# Reading a nanobody interface against a restriction endonuclease

Our target is a bacterial type II restriction endonuclease, an enzyme that cuts DNA at specific sequences.

Here is its sequence, which may be just one domain: FGTQAKTEGKKKPDFLFPGSEEYHAMDESGNFIFQTEKLTMLGSKTTCKDRWRQVLNEADRIPHKHLFTLQEGISDTQIQEMSDENLTLVVPKESVKTFGTFGKTHVLTLENFIKYIKSQQVS

And here is our starting nanobody: EVQLVESGGGVVQPGGSLRLSCAASGFLFRFKVFSWVRQAPGKGPEWVSSITAFDDETMYADSVKGRFTISRDNSKNTLYLQMNSLRPEDTALYYCAKDAGPDGNWKRSSQGTLVTVSS

Backbone model:
């Protein structure tokens, strides 16, 4: 038992949008049915420090990663590293003011993340 | 490979308008913050404008506020700069920069497009 994890890689994100069924949907030939461009993932870590790189290994179909965190004051240097690895932090609105200029323009509020998810569902 | 290709520059009289384009390829355009940067002859780079990835918030240098408008079209992976009421001091090589903002990351990785404002 547990064989499904071996075929999809080792790790799953906390959330998939629109859902896990769309992420895994295949035809009989093994081709994905649902458009990869309309899939979004969100990992979550209360504090991410050095562990944010673990999220890069989640949801292999989805090249751009999102990570929700409650951690405040993450340095612009670290946020630049995340952007270079195609990872965007998602934070509470009230946390944005604790970041530097680069961070303020590169993090996403949870509200704006939800707006983005909704826009993916409109043709 | 990451590519940014600017176009739309040219020679224009003071008071005129130009629209610059920056076509992007080789990276995930949708999620990046973009800036326009300009470099006048014999001077260092000067930040002009930035646009964010998700809520399309825009920022402008004081010298261009009210005259220039940055925008993006995520479906075409293209960044724009609408320049109105052009002045001789706007004469510069204009280029776009990925993940750049008012406080840095202005390294030019492209040829840019030349804007000359002269009578």
């Amino acid at each position: 038992f547990g064989t499904q994890a071996k075929t999809e890689g080792k790790k799953k994100p906390d959330f998939l949008f629109p859902g896990s069924e769309e992420y895994h949907a295949m035809d009989e030939s093994g081709n994905f049915i649902f458009q990869t461009e309309k899939l979004t993932m969100l990992g979550s870590k209360t504090t991410c420090k050095d562990r944010w790189r673990q999220v890069l290994n989640e949801a292999d179909r989805i090249p751009h990663k999102h990570l929700f965190t409650l951690q405040e004051g993450i340095s612009d240097t670290q946020i630049q590293e995340m952007s270079d690895e195609n990872l965007t932090l998602v934070v509470p609105k009230e946390s944005v003011k604790t970041f530097g200029t680069f961070g303020k323009t590169h993090v996403l509020t949870l509200e704006n993340f939800i707006k983005y998810i909704k826009s993916q569902q409109v043709s | 490979e990451v590519q940014l290709v600017e176009s739309g520059g040219g020679v224009v009289q003071p008071g005129g308008s130009l629209r610059l384009s920056c076509a992007a390829s080789g990276f995930l355009f949708r999620f990046k913050v973009f800036s326009w940067v300009r470099q006048a002859p014999g001077k260092g780079p000067e930040w002009v404008s930035s646009i964010t990835a998700f809520d399309d918030e825009t920022m402008y240098a004081d010298s261009v506020k009210g005259r220039f408008t940055i925008s993006r079209d995520n479906s075409k992976n293209t960044l724009y700069l609408q320049m109105n009421s052009l002045r001789p001091e706007d004469t510069a090589l204009y280029y776009c920069a990925k993940d750049a903002g008012p406080d840095g990351n202005w390294k030019r990785s492209s040829q840019g497009t030349l804007v000359t404002v002269s009578s």

The site combines helical residues, including Ser83, Phe102, His106, Asn112 and Tyr116, with His66 and Thr88 on strands and His64 and Asn86 in loops. The nanobody meets it with its three binding loops, CDR1, CDR2 and CDR3. Numbering runs sequentially along each chain, without an antibody scheme.

Each round makes one swap in the current lead, the best design so far. Every structure and binding effect here comes from computation rather than measurement.

## 1. D99G

We begin in CDR3 with D99G, which underperforms in silico. The binder's Asp99 hydrogen-bonds to target Ser83 and His106 and rests against Phe102. Glycine has no side chain to do this, and the variant cannot be placed reliably. Those bonds seem worth the aspartate's proximity to a like charge, target Asp84. We keep Asp99.

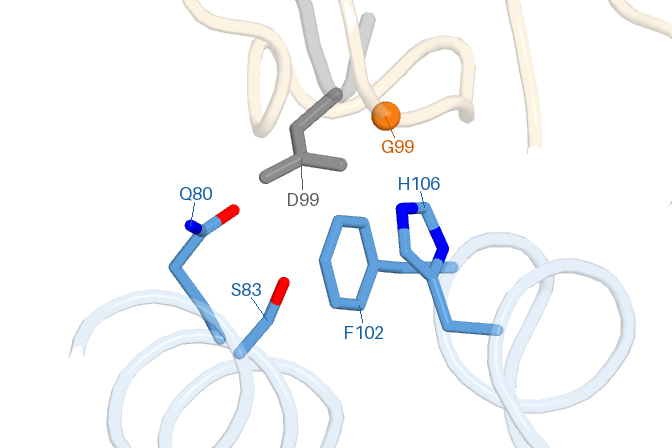
D99G near target Gln80, Ser83, Phe102 and His106, with the old side chain gray, the new one orange and target residues blue. Throughout, dashed lines are the polar contacts of just the one model drawn; some don't hold up in repeat predictions, and the text doesn't count them.

## 2. T52I

T52I, in CDR2, is expected to hurt. The binder's Thr52 lies against target Thr105, while the isoleucine variant has no trustworthy bound arrangement. Isoleucine adds bulk and removes a hydroxyl, and either change could be responsible. The starting design remains the current lead.

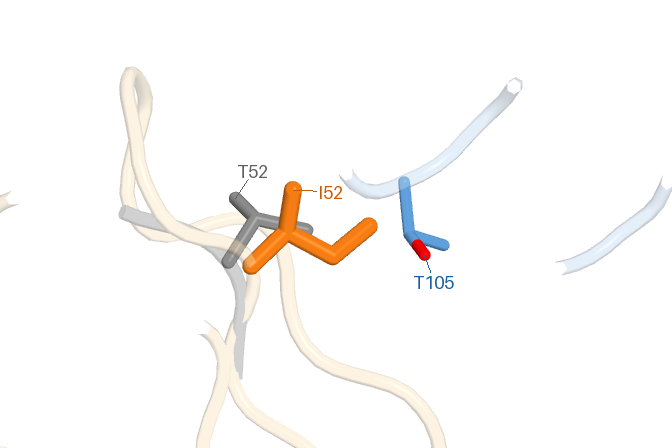
T52I beside target Thr105, with the variant laid onto the earlier design's pose.

## 3. G101S

Next comes G101S, in CDR3, and it outperforms the current lead in silico by a wide margin. The binder's Gly101 makes no consistent contact, but serine sits against target Thr101 and Phe102. Nearby, binder Asp99 gains packing against target His106. A small side chain plausibly fills a gap and steadies the loop. We carry Ser101 forward.

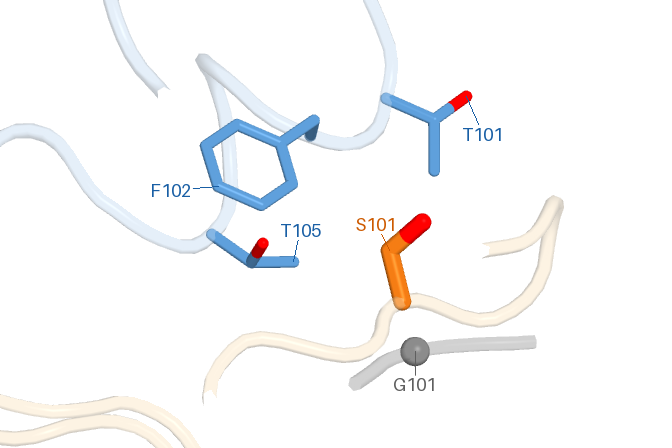
G101S with target Thr101, Phe102 and Thr105.

## 4. F31M

With F31M, in CDR1, the design is far less likely to bind, by the model. The ring of binder Phe31 meets target His64, His66 and Tyr116. With methionine, the docking becomes uncertain. Both side chains are hydrophobic, so the flat, rigid shape may be what matters among these target rings. Phe31 stays.

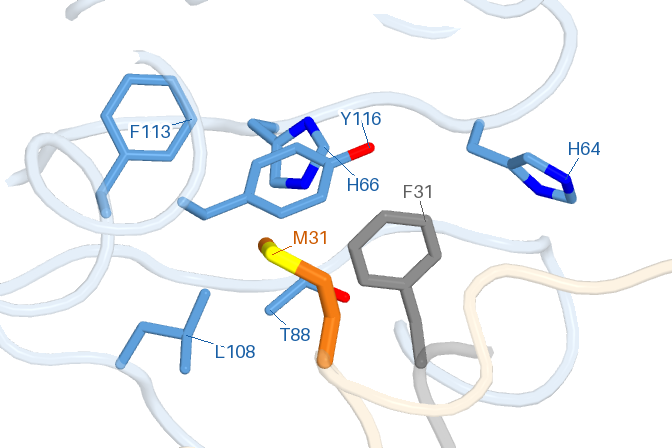
F31M among target His64, His66, Tyr116 and their neighbors.

## 5. V33N

V33N is predicted to be strongly deleterious. In CDR1, binder Val33 leans on target His106, and with asparagine the model settles on no convincing complex. The two side chains are similar in size, which suggests that a polar amide is costly where a nonpolar surface used to lie. We retain valine.

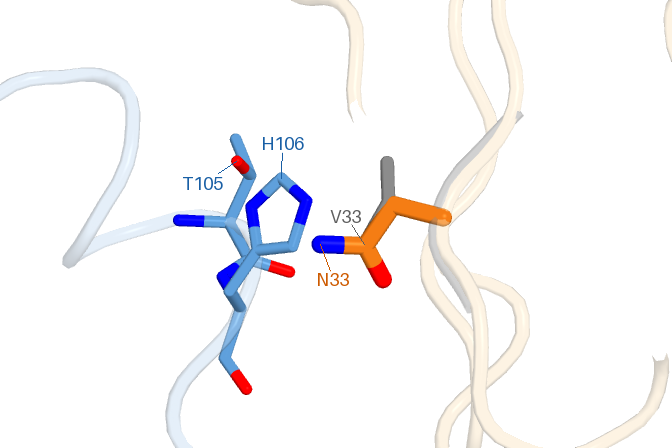
V33N, overlaid on the earlier design's pose, near target Thr105 and His106.

## 6. F31R

F31R underperforms badly in silico. It removes the binder ring that touches target His64, His66 and Tyr116, and leaves no dependable structure to inspect. Arginine is long, flexible and charged, and probably pays a price for shedding water in this aromatic patch. The current lead is unchanged.

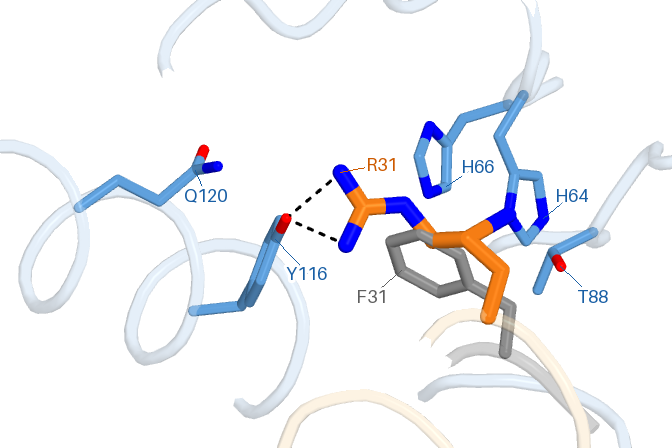
F31R with target His64, His66, Thr88, Tyr116 and Gln120.

## 7. D99Y

Back in CDR3, D99Y is expected to hurt a great deal. Binder Asp99 bonds to target Ser83 and His106 while nestling against Phe102 and His106. The tyrosine variant's placement is unresolved. Since neither glycine nor a large ring substitutes, this spot appears to suit a compact hydrogen-bond acceptor. Aspartate remains.

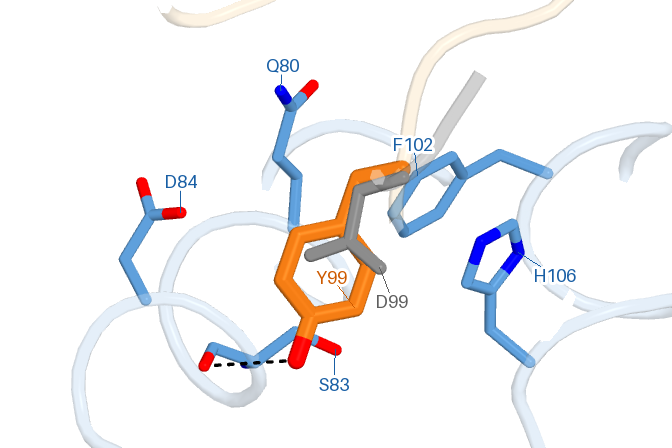
D99Y amid target Gln80, Ser83, Asp84, Phe102 and His106.

## 8. D55V

D55V, in CDR2, is predicted to be beneficial. Binder Asp55 only grazes target Asn112 in the current lead, whereas valine packs against it, perhaps replacing a poorly used charge with useful surface.

Other contacts shift too. Binder Arg30 now touches target Glu37 and bonds to its backbone, and binder Lys32 bonds to the backbone of target Ser83. Binder Leu28 and Phe31 lose contact with target His64 and Tyr116, respectively. Val55 joins the current lead.

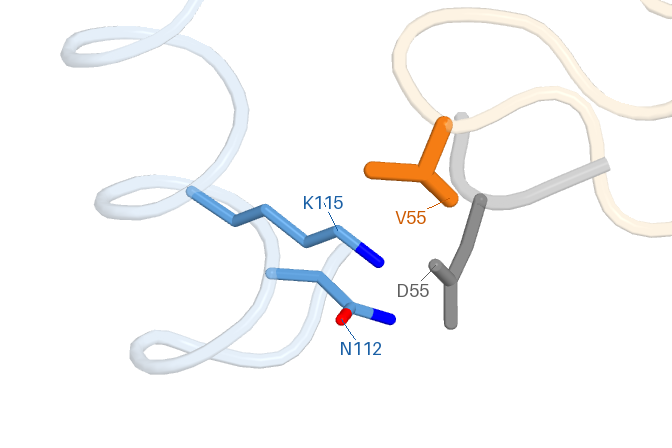
D55V beside target Asn112 and Lys115.

## 9. D103M

By the model, D103M makes binding less likely. Binder Asp103, in CDR3, both touches and hydrogen-bonds to target Thr101, and methionine keeps only the packing. Binder Arg30, Ser101 and Pro102 also lose their packing against target Glu37, Phe102 and Thr101, respectively. The hydrogen bond may help position the loop, and we keep Asp103.

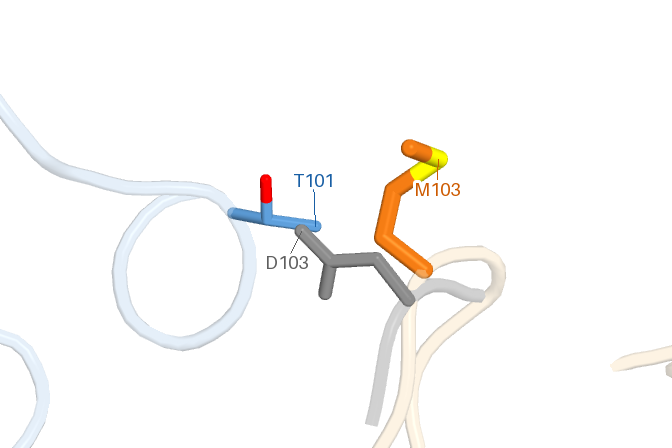
D103M next to target Thr101.

## 10. V55I

V55I is predicted to be neutral. Either binder side chain rests on target Asn112, so the extra carbon seems to add little. Binder Arg30 loses its packing on target Glu37, and binder Glu57 its bond to target Asn112, without an evident net cost. We continue with valine.

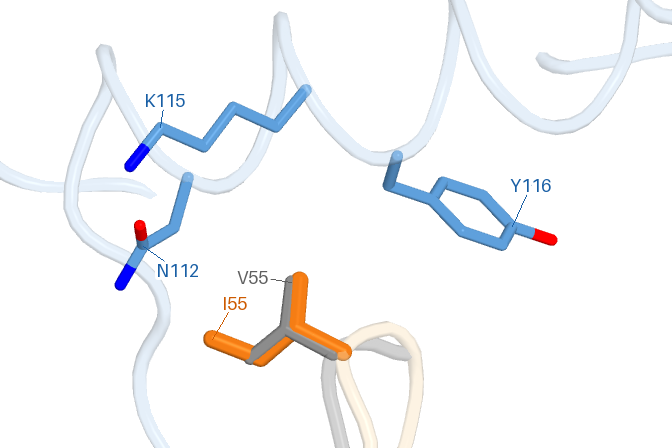
V55I near target Asn112, Lys115 and Tyr116.

## 11. N105Y

N105Y, in CDR3, performs about as well as the current lead in silico. Binder Asn105 hydrogen-bonds to target Gln80, while tyrosine instead lies against Gln80 and Phe102. This looks like an even trade of a polar bond for packing, and the swap is not carried forward.

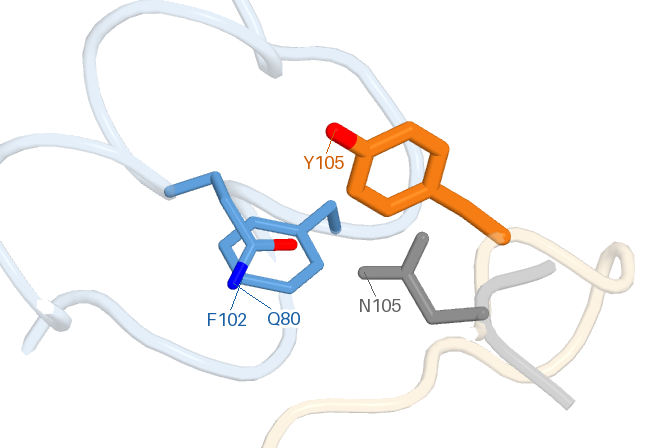
N105Y with target Gln80 and Phe102.

## 12. F54I

F54I, in CDR2, is expected to make little difference. Binder Phe54 spans target His64, His66, Thr88, Leu108 and Tyr116, and isoleucine reaches only the last two.

Why might that be tolerated? Binder Leu28, Phe31 and Thr52 gain contact with target His64, His66 and Thr105, respectively. That may compensate, although binder Arg30 lets go of target Glu37 and binder Glu57 loses its bond to target Asn112. The current lead stands.

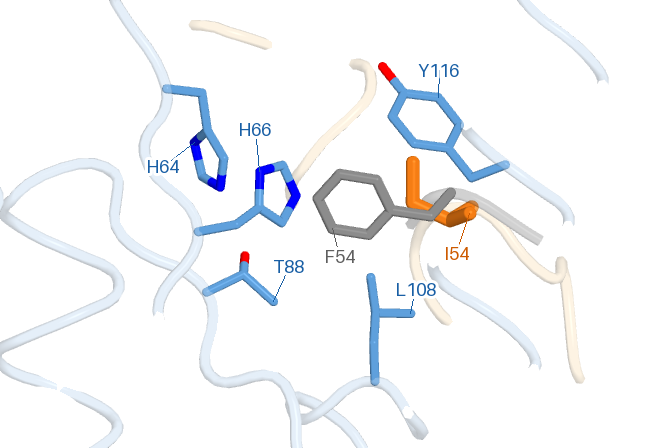
F54I among target His64, His66, Thr88, Leu108 and Tyr116.

## 13. N105H

With N105H, the design is about as likely to bind, by the model. The bond from binder Asn105 to target Gln80 disappears, histidine finds no lasting partner, and binder Asp103 comes near the like charge of target Asp76. Together with the tyrosine result, this suggests that the bond is dispensable. We leave Asn105 in place.

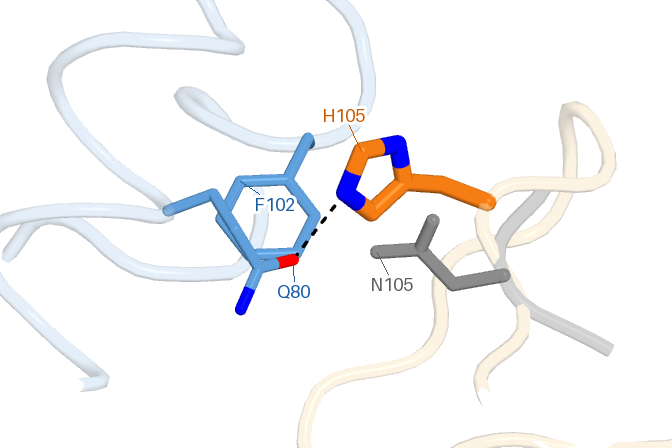
N105H near target Gln80 and Phe102.

## 14. R30Y

In CDR1, R30Y is predicted to be deleterious. Binder Arg30 lies along target Glu37 and hydrogen-bonds to its backbone, whereas tyrosine contacts target Tyr116 instead. A ring apparently cannot make up for arginine's reach, charge or hydrogen bonding, though we cannot tell which matters most. Arg30 stays.

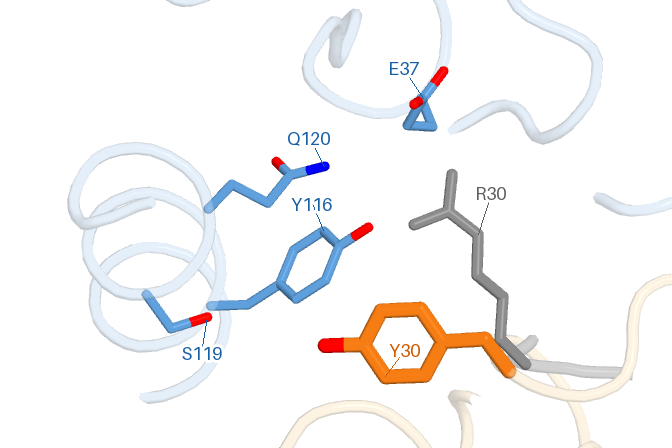
R30Y with target Glu37, Tyr116, Ser119 and Gln120.

## 15. F31Q

F31Q underperforms in silico. In the current lead, binder Phe31 touches target His64. Glutamine keeps that contact, reaches target Asn86 and bonds to its backbone. However, binder Arg30 loses packing on target Glu37, and binder Asp99 loses its bond to target His106. A new hydrogen bond seemingly does not repay the missing ring and the losses elsewhere, so we keep phenylalanine.

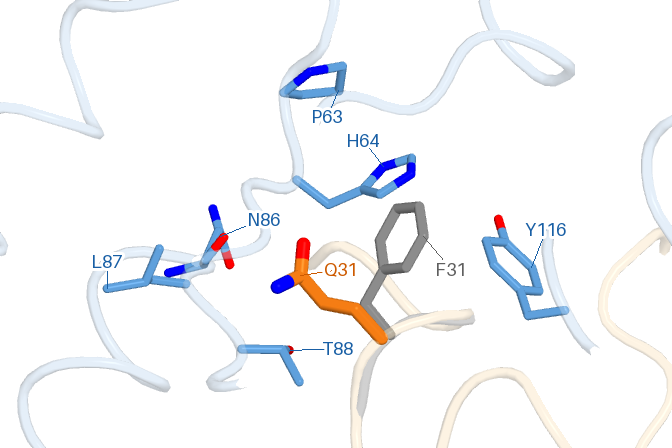
F31Q beside target His64, Asn86 and surrounding residues.

## 16. T52E

T52E leaves the design much less likely to bind, by the model. Binder Thr52 only brushes target Thr105 here, and glutamate just skims target Lys104 and Thr105, so the local contacts explain little. Elsewhere, binder Ser101 loses target Phe102, and binder Arg30 leaves target Glu37 to bond with Gln120. As with isoleucine, a larger side chain may disturb how the nanobody sits. We retain threonine.

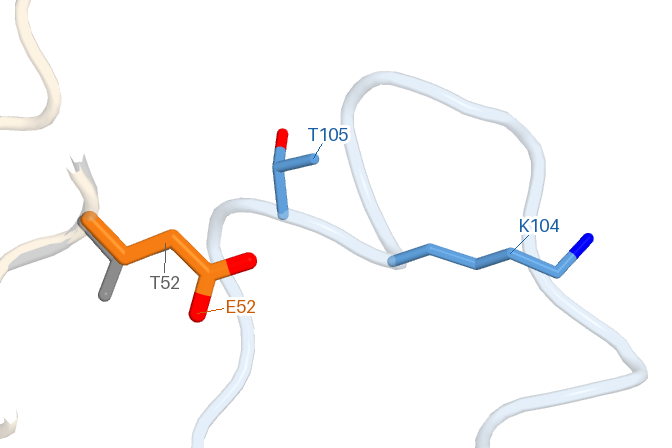
T52E next to target Lys104 and Thr105.

## 17. F54Y

F54Y is expected to help. Tyrosine preserves the binder ring's packing against target His66, Thr88, Leu108 and Tyr116, gives up His64, and adds hydrogen bonds to His66 and Thr88. Its hydroxyl plausibly satisfies polar groups that neither phenylalanine nor isoleucine can.

Meanwhile, binder Leu28 regains target His64, binder Arg30 moves from target Glu37 to Tyr116, and binder Glu57 loses its bond to target Asn112. We carry Tyr54 forward.

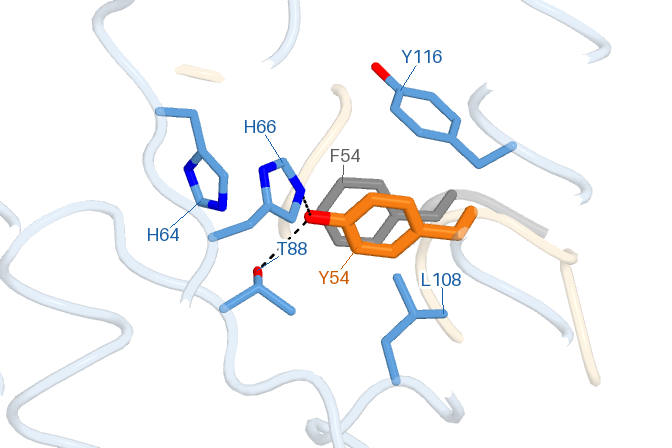
F54Y with target His64, His66, Thr88, Leu108 and Tyr116.

## 18. F31V

F31V is predicted to be highly deleterious. Binder Phe31 bridges target His64 and Tyr116, but valine reaches only His64. Binder Leu28 also loses target Pro63, His64 and Asn86, while binder Val33 gains target Thr105. The ring may therefore support the neighboring part of CDR1 as well as make its own contacts. The swap is set aside.

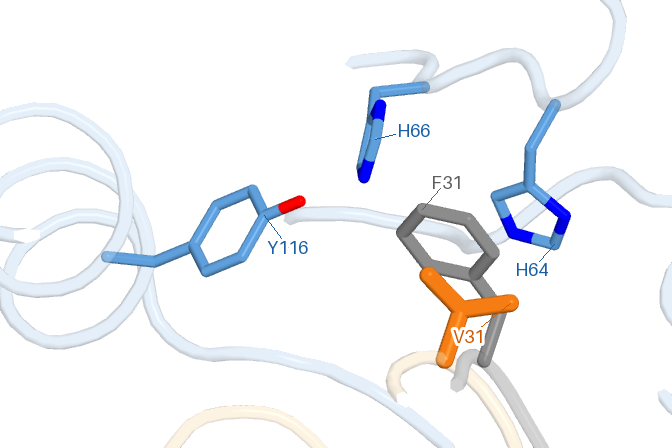
F31V near target His64, His66 and Tyr116.

## What this target wants from a binder

The best design overall carries G101S, D55V and F54Y. It far outperforms the start in silico, and its interface is predicted with confidence.

Here is its sequence: EVQLVESGGGVVQPGGSLRLSCAASGFLFRFKVFSWVRQAPGKGPEWVSSITAYVDETMYADSVKGRFTISRDNSKNTLYLQMNSLRPEDTALYYCAKDASPDGNWKRSSQGTLVTVSS

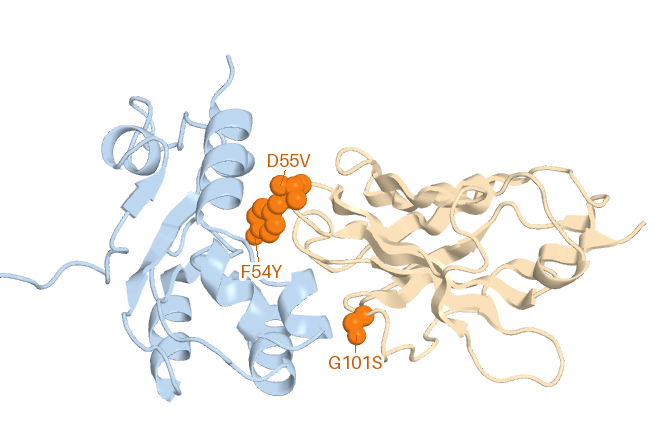
The whole final complex, with the target pale blue, the binder pale orange and the side chains changed by G101S, D55V and F54Y as orange spheres.

The predictions favor aromatic rings on the target surface around His64, His66 and Tyr116. Binder position 31 prefers phenylalanine to every alternative tried, and position 54 does best with tyrosine, which combines packing with hydrogen bonds. Around them, the model favors arginine at binder position 30, valine at 33, a small threonine at 52, and valine or isoleucine at 55.

In CDR3, the predictions favor short polar side chains: binder Asp99 for target Ser83 and His106, binder Ser101 against target Phe102, and binder Asp103 for target Thr101. Binder position 105 appears tolerant.

What should a binder avoid? By these predictions, it should avoid losing the ring at 31 or the aspartates at 99 and 103, enlarging position 52, and putting tyrosine at 30 or a polar amide at 33.